Interviewer: Our starting design is an antibody Fv against the ADF-H domain of Xenopus laevis drebrin-like protein A.

The target: SVNLSKNGAALQGAYKDVLDEKTKTDWALYTYEGNSNDIRLAETGDGGLEELVEELSSGKVMYAFCRVKDPNSGLPKFVLVNWTGEGVKDARKGACANHVSTMANFLKGAHVTINARAEEDVEPESIMEKVA

The Fv: VH: QVELVQSGAEVKKPGESLKISCKGSGYNFIKYYIGWVRQAPGKGLEWMGEILPVSSFTEYSPSFQGQVTISADKSISTAYLQWSSLKASDTAMYYCARRKLGKRYLDYWGQGTLVTVSS VL: DIALTQPASVSGSPGQSITISCTGTSSDIGRYNRVSWYQQHPGKAPKLMIYEDSKRPSGVSNRFSGSKSGNTASLTISGLQAEDEADYYCSSLKRGDRARVFGGGTKLTVL

A model of the two together, with the target as the first chain:
């Protein structure tokens, strides 16, 4: 099954930074070590959804957690993106699909969850419409 | 105060193995990527790949995937670049450089290790 | 693969300003702060001169400035001095795949 323990300090640290409005970090991106079930931190950033979506890879299964500002209320909202790149083999897609609920429990608190395969599924404007 | 010190120059023959090292000091070694950059004689810089020691994650340039192994030993703050079978075309200067998690630039560089492969 | 295009050489006289260009695609250069510039003197390791398109590390002279417009990044050196003679490389991370790429390098000659 999916392993969040091996890299746990880095994974949890990035998640906490995104939750904390006082940090500049507004997104964290997670993926696997090769074809294993070990989750690793791929990257973090402070450029919002527009920066985050550029880091998604067609060859990887990835999970992103992003803080955004609700355009109506001004309050923070959180977006979880479950990304499955189009270049990922079908067997790998199937194996990783079993991990989605575990990752959601680790990256808890999302107001919006997006299941995406390509750039058109993660356009920032479309995501922000769902946040509003 | 931040310092990356690399192992000394190497002279090898084709087919031999080699492992060169990059030791970091003056910072929290395991929380920064260590990248490896090749520079063939008279040529430009080529990114080979990087490792994040806290997770042992490595990522390779497509040009070097399967050609080298990048690893780290957290206990001695050292990253490694390794070949199982050297080719003459591996003759180059090899630099290590660090990248802070969340950043896109290489802020400190090692002094370089010259590797010469000839028969 | 990704290529960042730099002129092979540029030259200038002491006191002048020169600009080195670095051109790529939107995935190489783009609108986000990803371009860094490195100076390399002969026989020496590269040194970071500009990061995040236009920022200078502590200890780098304000004679060095960076900018970006569209898919072209530029390094400008004002008040050119003899010690500025070196090779200069731009670099960025590839959009989506996190591969780093360097430009081919520009040899700066101070005449």
């Amino acid at each position: 099954s999916v392993n969040l323990s091996k890299n746990g300090a880095a994974l949890q640290g990035a998640y906490k930074d995104v939750l904390d409005e006082k940090t500049k970090t507004d997104w964290a991106l997670y993926t696997y070590e090769g074809n294993s079930n070990d989750i690793r931190l791929a990257e973090t950033g402070d450029g919002g959804l527009e920066e985050l979506v550029e880091e998604l890879s067609s060859g990887k299964v990835m999970y992103a957690f992003c803080r955004v500002k609700d355009p109506n209320s001004g309050l923070p909202k959180f977006v979880l993106v479950n990304w499955t790149g189009e270049g990922v083999k079908d067997a790998r897609k199937g194996a990783c699909a079993n991990h989605v609920s575990t990752m959601a429990n680790f990256l808890k608190g999302a107001h919006v969850t997006i299941n995406a395969r390509a750039e058109e599924d993660v356009e920032p404007e479309s995501i922000m419409e769902k946040v509003a | 105060q931040v310092e990356l010190v690399q192992s000394g120059a190497e002279v090898k023959k084709p087919g031999e193995s080699l492992k060169i090292s990059c030791k970091g000091s003056g910072y929290n070694f395991i929380k920064y990527y260590i990248g490896w950059v090749r520079q063939a004689p008279g040529k430009g810089l080529e990114w080979m790949g990087e490792i994040l020691p806290v997770s042992s994650f490595t990522e390779y340039s497509p040009s070097f995937q399967g050609q080298v192994t990048i690893s780290a030993d957290k206990s001695i703050s050292t990253a490694y670049l390794q070949w199982s079978s050297l080719k003459a075309s591996d003759t180059a200067m090899y630099y290590c450089a660090r990248r802070k998690l969340g950043k896109r630039y290489l802020d400190y560089w090692g002094q370089g290790t010259l590797v010469t492969v000839s028969s | 693969d990704i290529a960042l295009t730099q002129p092979a050489s540029v030259s200038g006289s002491p006191g002048q300003s020169i600009t080195i260009s670095c051109t790529g695609t939107s995935s190489d250069i783009g609108r986000y702060n990803r371009v860094s510039w490195y100076q390399q003197h002969p026989g020496k390791a590269p040194k970071l001169m500009i990061y995040e398109d236009s920022k200078r590390p502590s200890g780098v002279s304000n004679r060095f400035s960076g900018s970006k417009s569209g898919n072209t990044a530029s390094l400008t050196i004002s008040g050119l001095q003899a010690e500025d003679e070196a090779d200069y490389y731009c670099s960025s991370l590839k959009r989506g795949d996190r591969a780093r790429v360097f430009g081919g390098g520009t040899k700066l000659t101070v005449l």

How does it sit?

Designer: Every structure and binding effect here is computed, not measured. Numbering runs sequentially along each chain; binder residues carry VH or VL, and the rest are the target's.

The Fv sets arginines against an acidic surface. VH R99, VH R104 and VL R98 form salt bridges with E43 on a target strand, while VL R31, VL R34 and VL R95 reach helical glutamates. VH F57 rests against R40, and VH L101 against L41.

Interviewer: Does it bind better with VH Y33F and VH L101Q?

Designer: No, it is predicted to be far worse. The mutations remove a hydroxyl in CDR-H1 and make the CDR-H3 leucine beside L41 polar. No reliable pose emerges, so contacts cannot explain the loss.

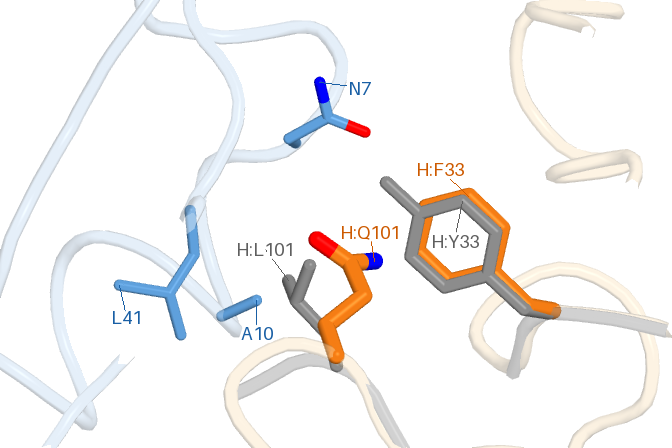
VH L101Q and VH Y33F near target N7, A10 and L41, with the old binder overlaid on the new pose, old side chains gray, new ones orange and target residues blue. Here and below, any dashes link polar atoms that lie close in one sampled model; the discussion ignores those that don't recur across predictions.

Interviewer: Would swapping the baseline for VH Y33F with VH K100P improve our hit?

Designer: Yes, a predicted improvement, and this becomes the baseline. VH 33 only grazes the strand with either ring, and VH 100 makes no lasting contact before or after. The pose shifts, bringing VH V54 against A10 and VH F57 against T31 and A42, though some polar contacts go. Proline may favor a useful CDR-H3 shape, but its effect isn't isolated.

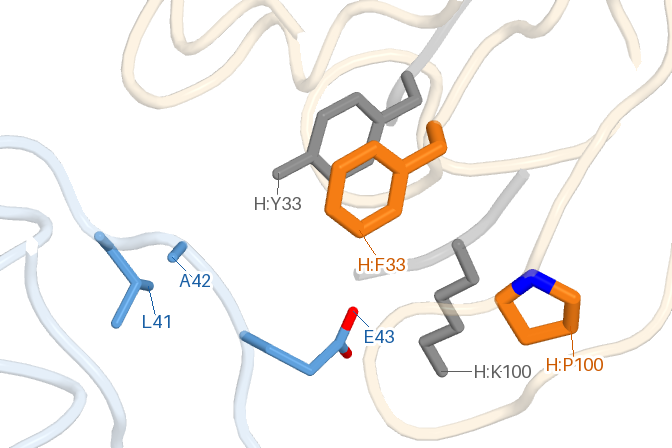
VH Y33F and VH K100P, with target L41, A42 and E43.

Interviewer: Is combining VH S55D, VH K103N and VL R34K neutral for binding?

Designer: No, it is predicted to be highly detrimental, leaving the pose uncertain. In the baseline, VH S55 touches L41, VH K103 pairs with D46 and VL R34 with E55. Adding negative charge while removing positive charge plausibly suits this acidic surface poorly.

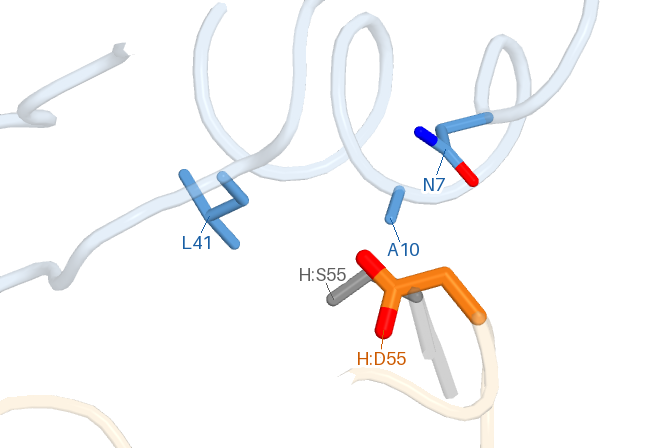
VH S55D, with target N7, A10 and L41.

Interviewer: Would VH S55N, VH R104H and VL R34N hurt the binder's grip?

Designer: No, binding is expected to hold steady, so the baseline stays. Replacing the arginines gives up salt bridges to E43 and E55. However, VH N55 in CDR-H2 hydrogen-bonds with R40 and the L41 backbone, which may compensate.

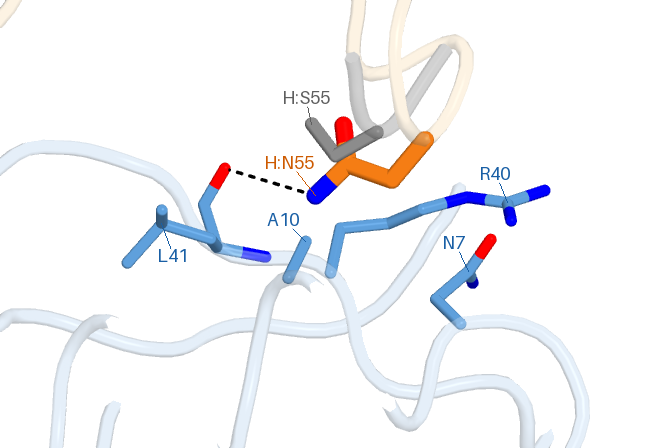
VH S55N, with target N7, A10, R40 and L41.

Interviewer: How do VH F33H, VL Y32L and VL D97E look for binding?

Designer: Promising: predicted binding improves, and all three carry forward. Where phenylalanine only brushes E43, VH H33 packs against it and forms a hydrogen bond, as a polar ring can with a carboxylate. VL L32 keeps the contact with E54 but loses E51, and VL E97 gives up a faint touch on S57. Histidine is the likeliest contributor, though that is an inference.

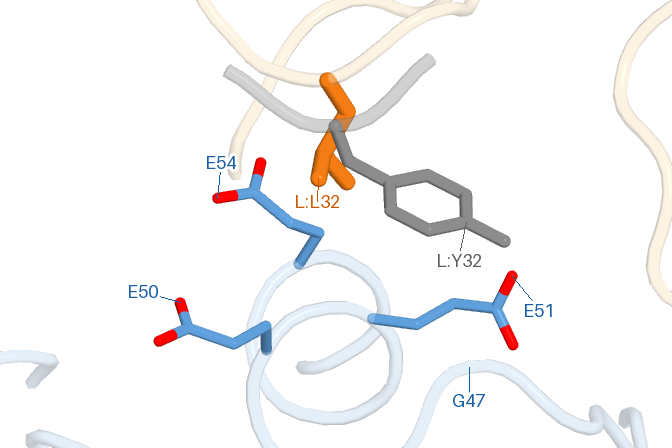
VL Y32L, with target E50, E51 and E54.

Interviewer: Does a design with VH H33F, VH S55D and VH F57Y bind more tightly than the baseline?

Designer: No, far less tightly in the prediction, with no dependable pose. It removes the histidine's bond to E43, puts a carboxylate where serine bonds to the L41 backbone, and adds a hydroxyl to the ring lying on T31, R40 and A42. Any of these could contribute.

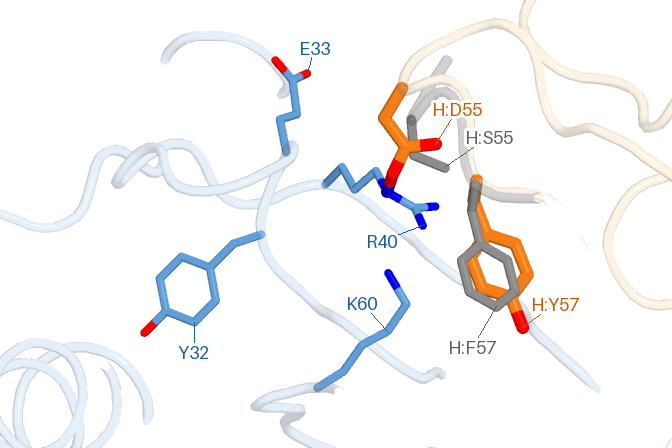
VH F57Y and VH S55D, with target Y32, E33, R40 and K60 and the old binder overlaid on the new pose.

Interviewer: Does the Fv bind better with VH H33F and VL L32Y?

Designer: No, modelled binding is far worse. VH F33 still lies against E43 but cannot hydrogen-bond to it. VL Y32 keeps the E54 contact and adds a bond to E123, so I suspect the missing histidine, although contacts change elsewhere too.

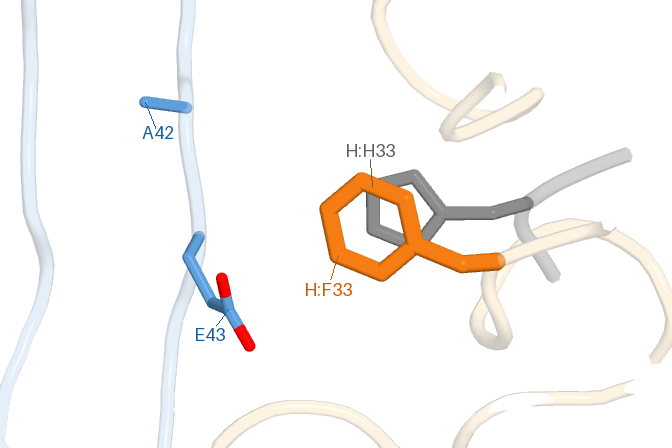
VH H33F, with target A42 and E43.

Interviewer: Would moving to VH V54I, VH R104H and VL R98K improve our hit?

Designer: No, it's a lateral change by prediction, and the baseline stands. VH I54 loses a backbone bond to N7, and VH H104 holds E55 by a hydrogen bond instead of a salt bridge. VL K98 still pairs with E55 but lets go of E43 and A42. New salt bridges from VH K103 and VL R31 may offset this.

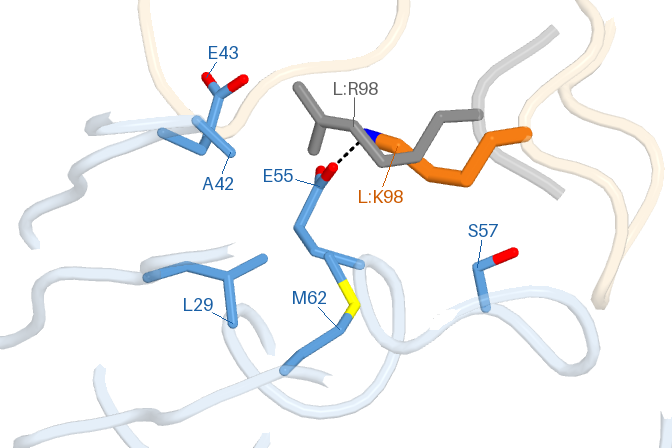
VL R98K, with target A42, E43, E55 and S57.

Interviewer: Is VH S55L with VL R98W a neutral change?

Designer: No, the computed effect is strongly detrimental, and the placement is unreliable. Leucine lacks the serine hydroxyl suited to the L41 backbone, and tryptophan cannot replace the arginine's salt bridges to E43 and E55. Bulky hydrophobic groups probably fit poorly at one or both sites.

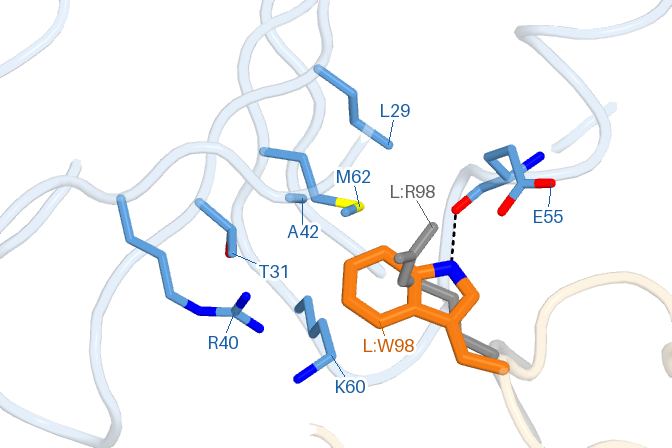
VL R98W, with target R40, A42, E55 and M62.

Interviewer: Would VH L101Q with VL L32Y hurt the grip?

Designer: No, it is predicted to improve it, and both join the baseline. VH L101 leans on E43, whereas glutamine packs against T44 and hydrogen-bonds to its backbone and side chain, a natural match for an amide. VL 32 touches E54 either way, and VH K103 gains a salt bridge to E51. Both mutations also appear in much poorer designs, so their setting seems to matter.

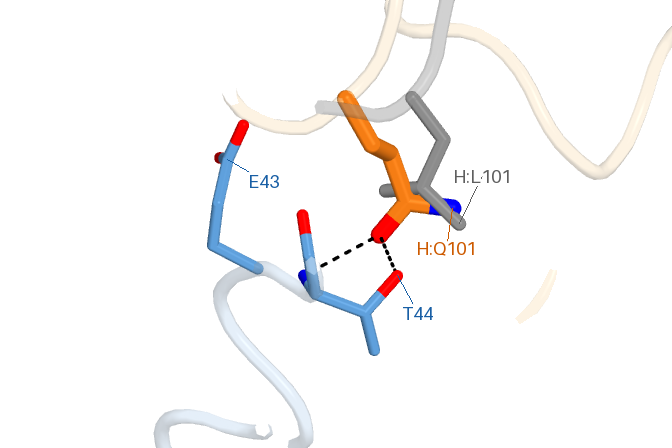
VH L101Q, with target E43 and T44.

Interviewer: How does VH R99H with VL R98M look?

Designer: Poor; predicted binding deteriorates sharply, and the Fv sits differently. Both arginines pair with E43 in the baseline, and VL R98 also with E55. Afterwards VH H99 has no stable partner and VL M98 rests on A42. Losing positive charge around E43 is the likely cause.

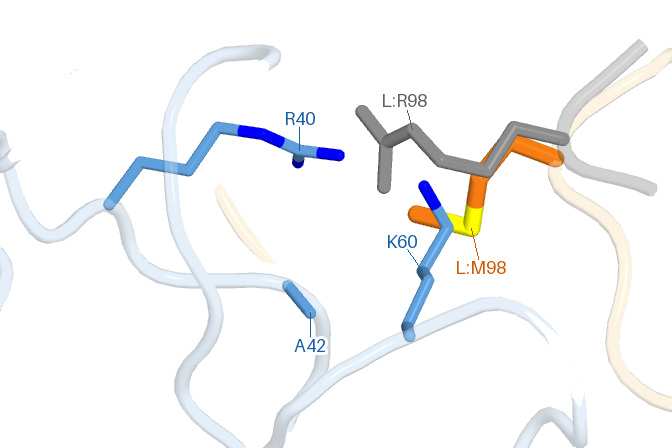
VL R98M, with target R40, A42 and K60 and the old binder overlaid on the new pose.

Interviewer: Does VH K103N with VL R95K bind more tightly than the baseline?

Designer: No, about as tightly in the prediction, so neither is kept. VH N103 gives up salt bridges to D46 and E51, while VL K95 keeps E119 but loses E54, which VL R34 picks up. These charge pairs appear dispensable here.

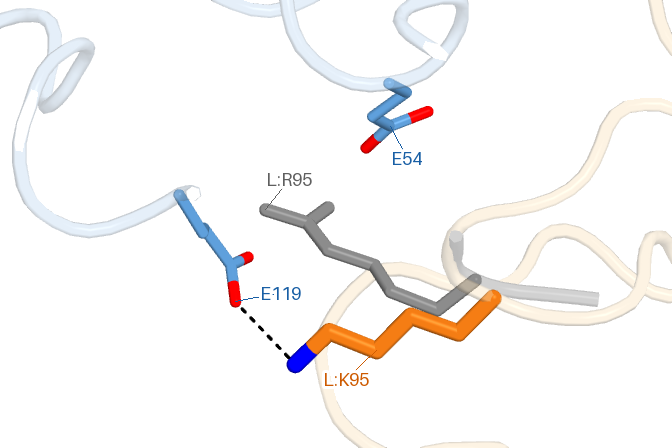
VL R95K, with target E54 and E119.

Interviewer: Is binding better with VH G102N and VL Y32H?

Designer: No, it is expected to be far worse, with no trustworthy pose. In the baseline, the VH G102 backbone hydrogen-bonds with E43 and T44, and a side chain might obstruct that close approach. Changing the VL ring against E54 could also matter.

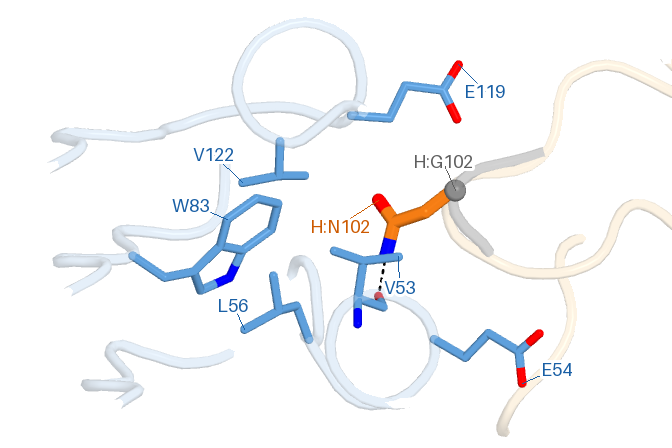
VH G102N, with target V53, E54, W83 and E119 and the old binder overlaid on the new pose.

Interviewer: Would swapping in VH Q101L and VH R104S improve our hit?

Designer: No, the prediction is a sideways move, and the baseline remains. Leucine forfeits the bonds to T44, and serine the salt bridges to E54 and E55. VL R31 and VL Y32 now reach E123, perhaps making up the difference.

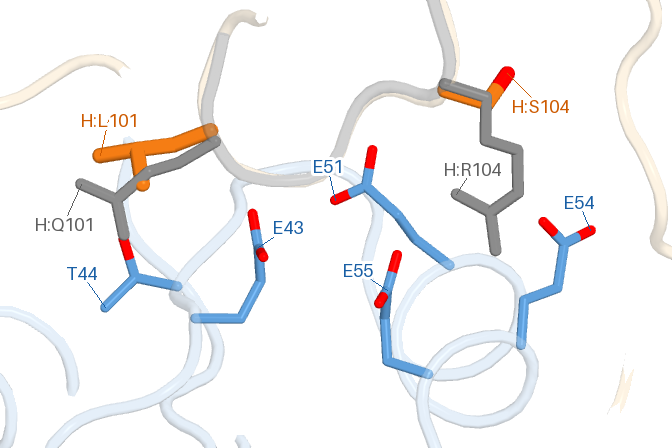
VH Q101L and VH R104S, with target E43, T44, E54 and E55.

Interviewer: Is VH Q101L with VL R98K neutral?

Designer: No, it is predicted to be very detrimental, and no pose is convincing. It removes the amide that holds T44 and shortens the side chain spanning E43 and E55. Each mutation is tolerated in another design, so weakening both sites together may be too much, but the contacts don't settle it.

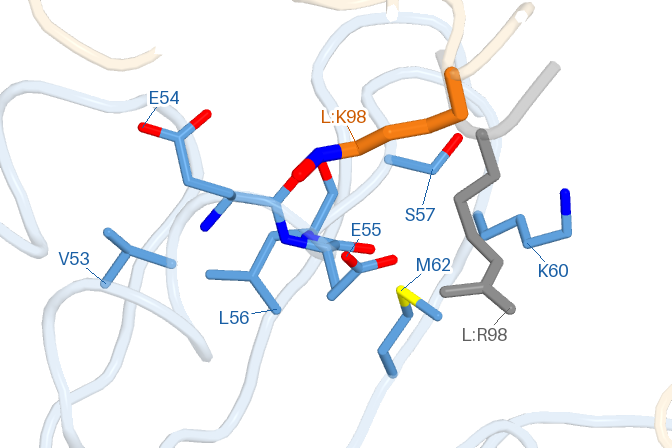
VL R98K, with target E54, E55, S57 and K60.

Interviewer: Would VH F57M, VH G102R and VL L93R hurt the grip?

Designer: Yes, they are expected to weaken binding greatly, leaving the pose unresolved. Methionine replaces the ring on T31, R40 and A42, while arginines replace the strand-binding glycine and a leucine that skims E54 and E55. Crowding at VH 102 is plausible, and extra positive charge is evidently not enough.

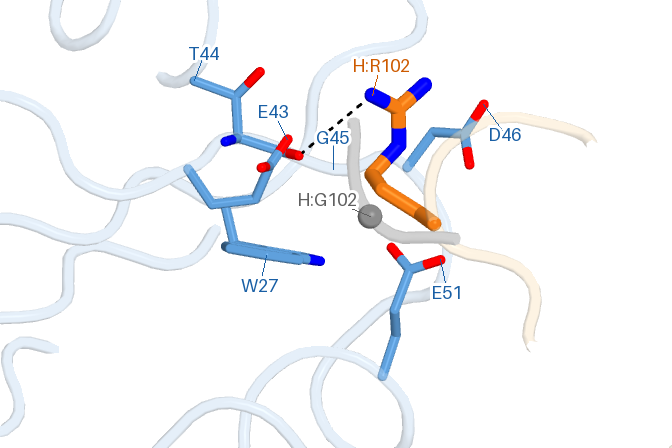
VH G102R, with target W27, E43, T44 and D46.

Interviewer: Which design comes out best overall?

Designer: The one carrying VH Y33H, VH K100P, VH L101Q and VL D97E, with VL 32 back at tyrosine. It is predicted to bind far better than the start, with a confidently modelled interface.

Its sequence: VH: QVELVQSGAEVKKPGESLKISCKGSGYNFIKYHIGWVRQAPGKGLEWMGEILPVSSFTEYSPSFQGQVTISADKSISTAYLQWSSLKASDTAMYYCARRPQGKRYLDYWGQGTLVTVSS VL: DIALTQPASVSGSPGQSITISCTGTSSDIGRYNRVSWYQQHPGKAPKLMIYEDSKRPSGVSNRFSGSKSGNTASLTISGLQAEDEADYYCSSLKRGERARVFGGGTKLTVL

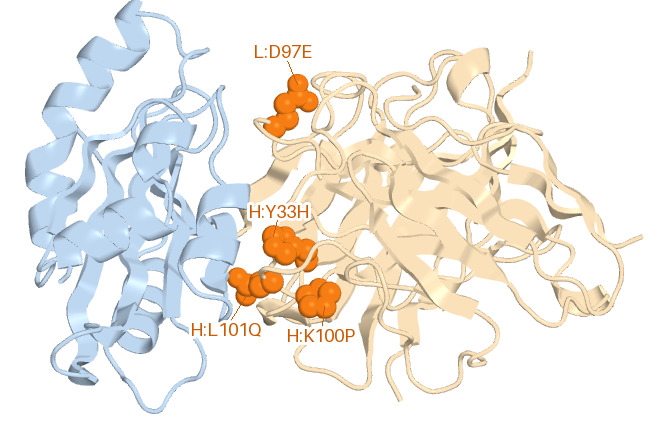
The whole final complex, with the target pale blue, the binder pale orange and side chains that differ from the start as orange spheres.

Interviewer: What does this target want from a binder?

Designer: The predictions favor surrounding E43 with a hydrogen-bonding histidine at VH 33 and arginines at VH 99 and VL 98, the latter also reaching E55. Along that strand they favor glycine at VH 102, an uncharged polar residue such as serine or asparagine at VH 55, and phenylalanine at VH 57. Glutamine at VH 101 suits T44, though leucine can serve in some settings, and tyrosine or leucine at VL 32 covers E54. VH P100 and VL E97 come along without isolated evidence of benefit.

The charges at VH 103 and VH 104 look more negotiable. The predictions disfavor aspartate or leucine at VH 55, asparagine or arginine at VH 102, and uncharged replacements at VL 98. All of these preferences are inferred from mutations made in combination.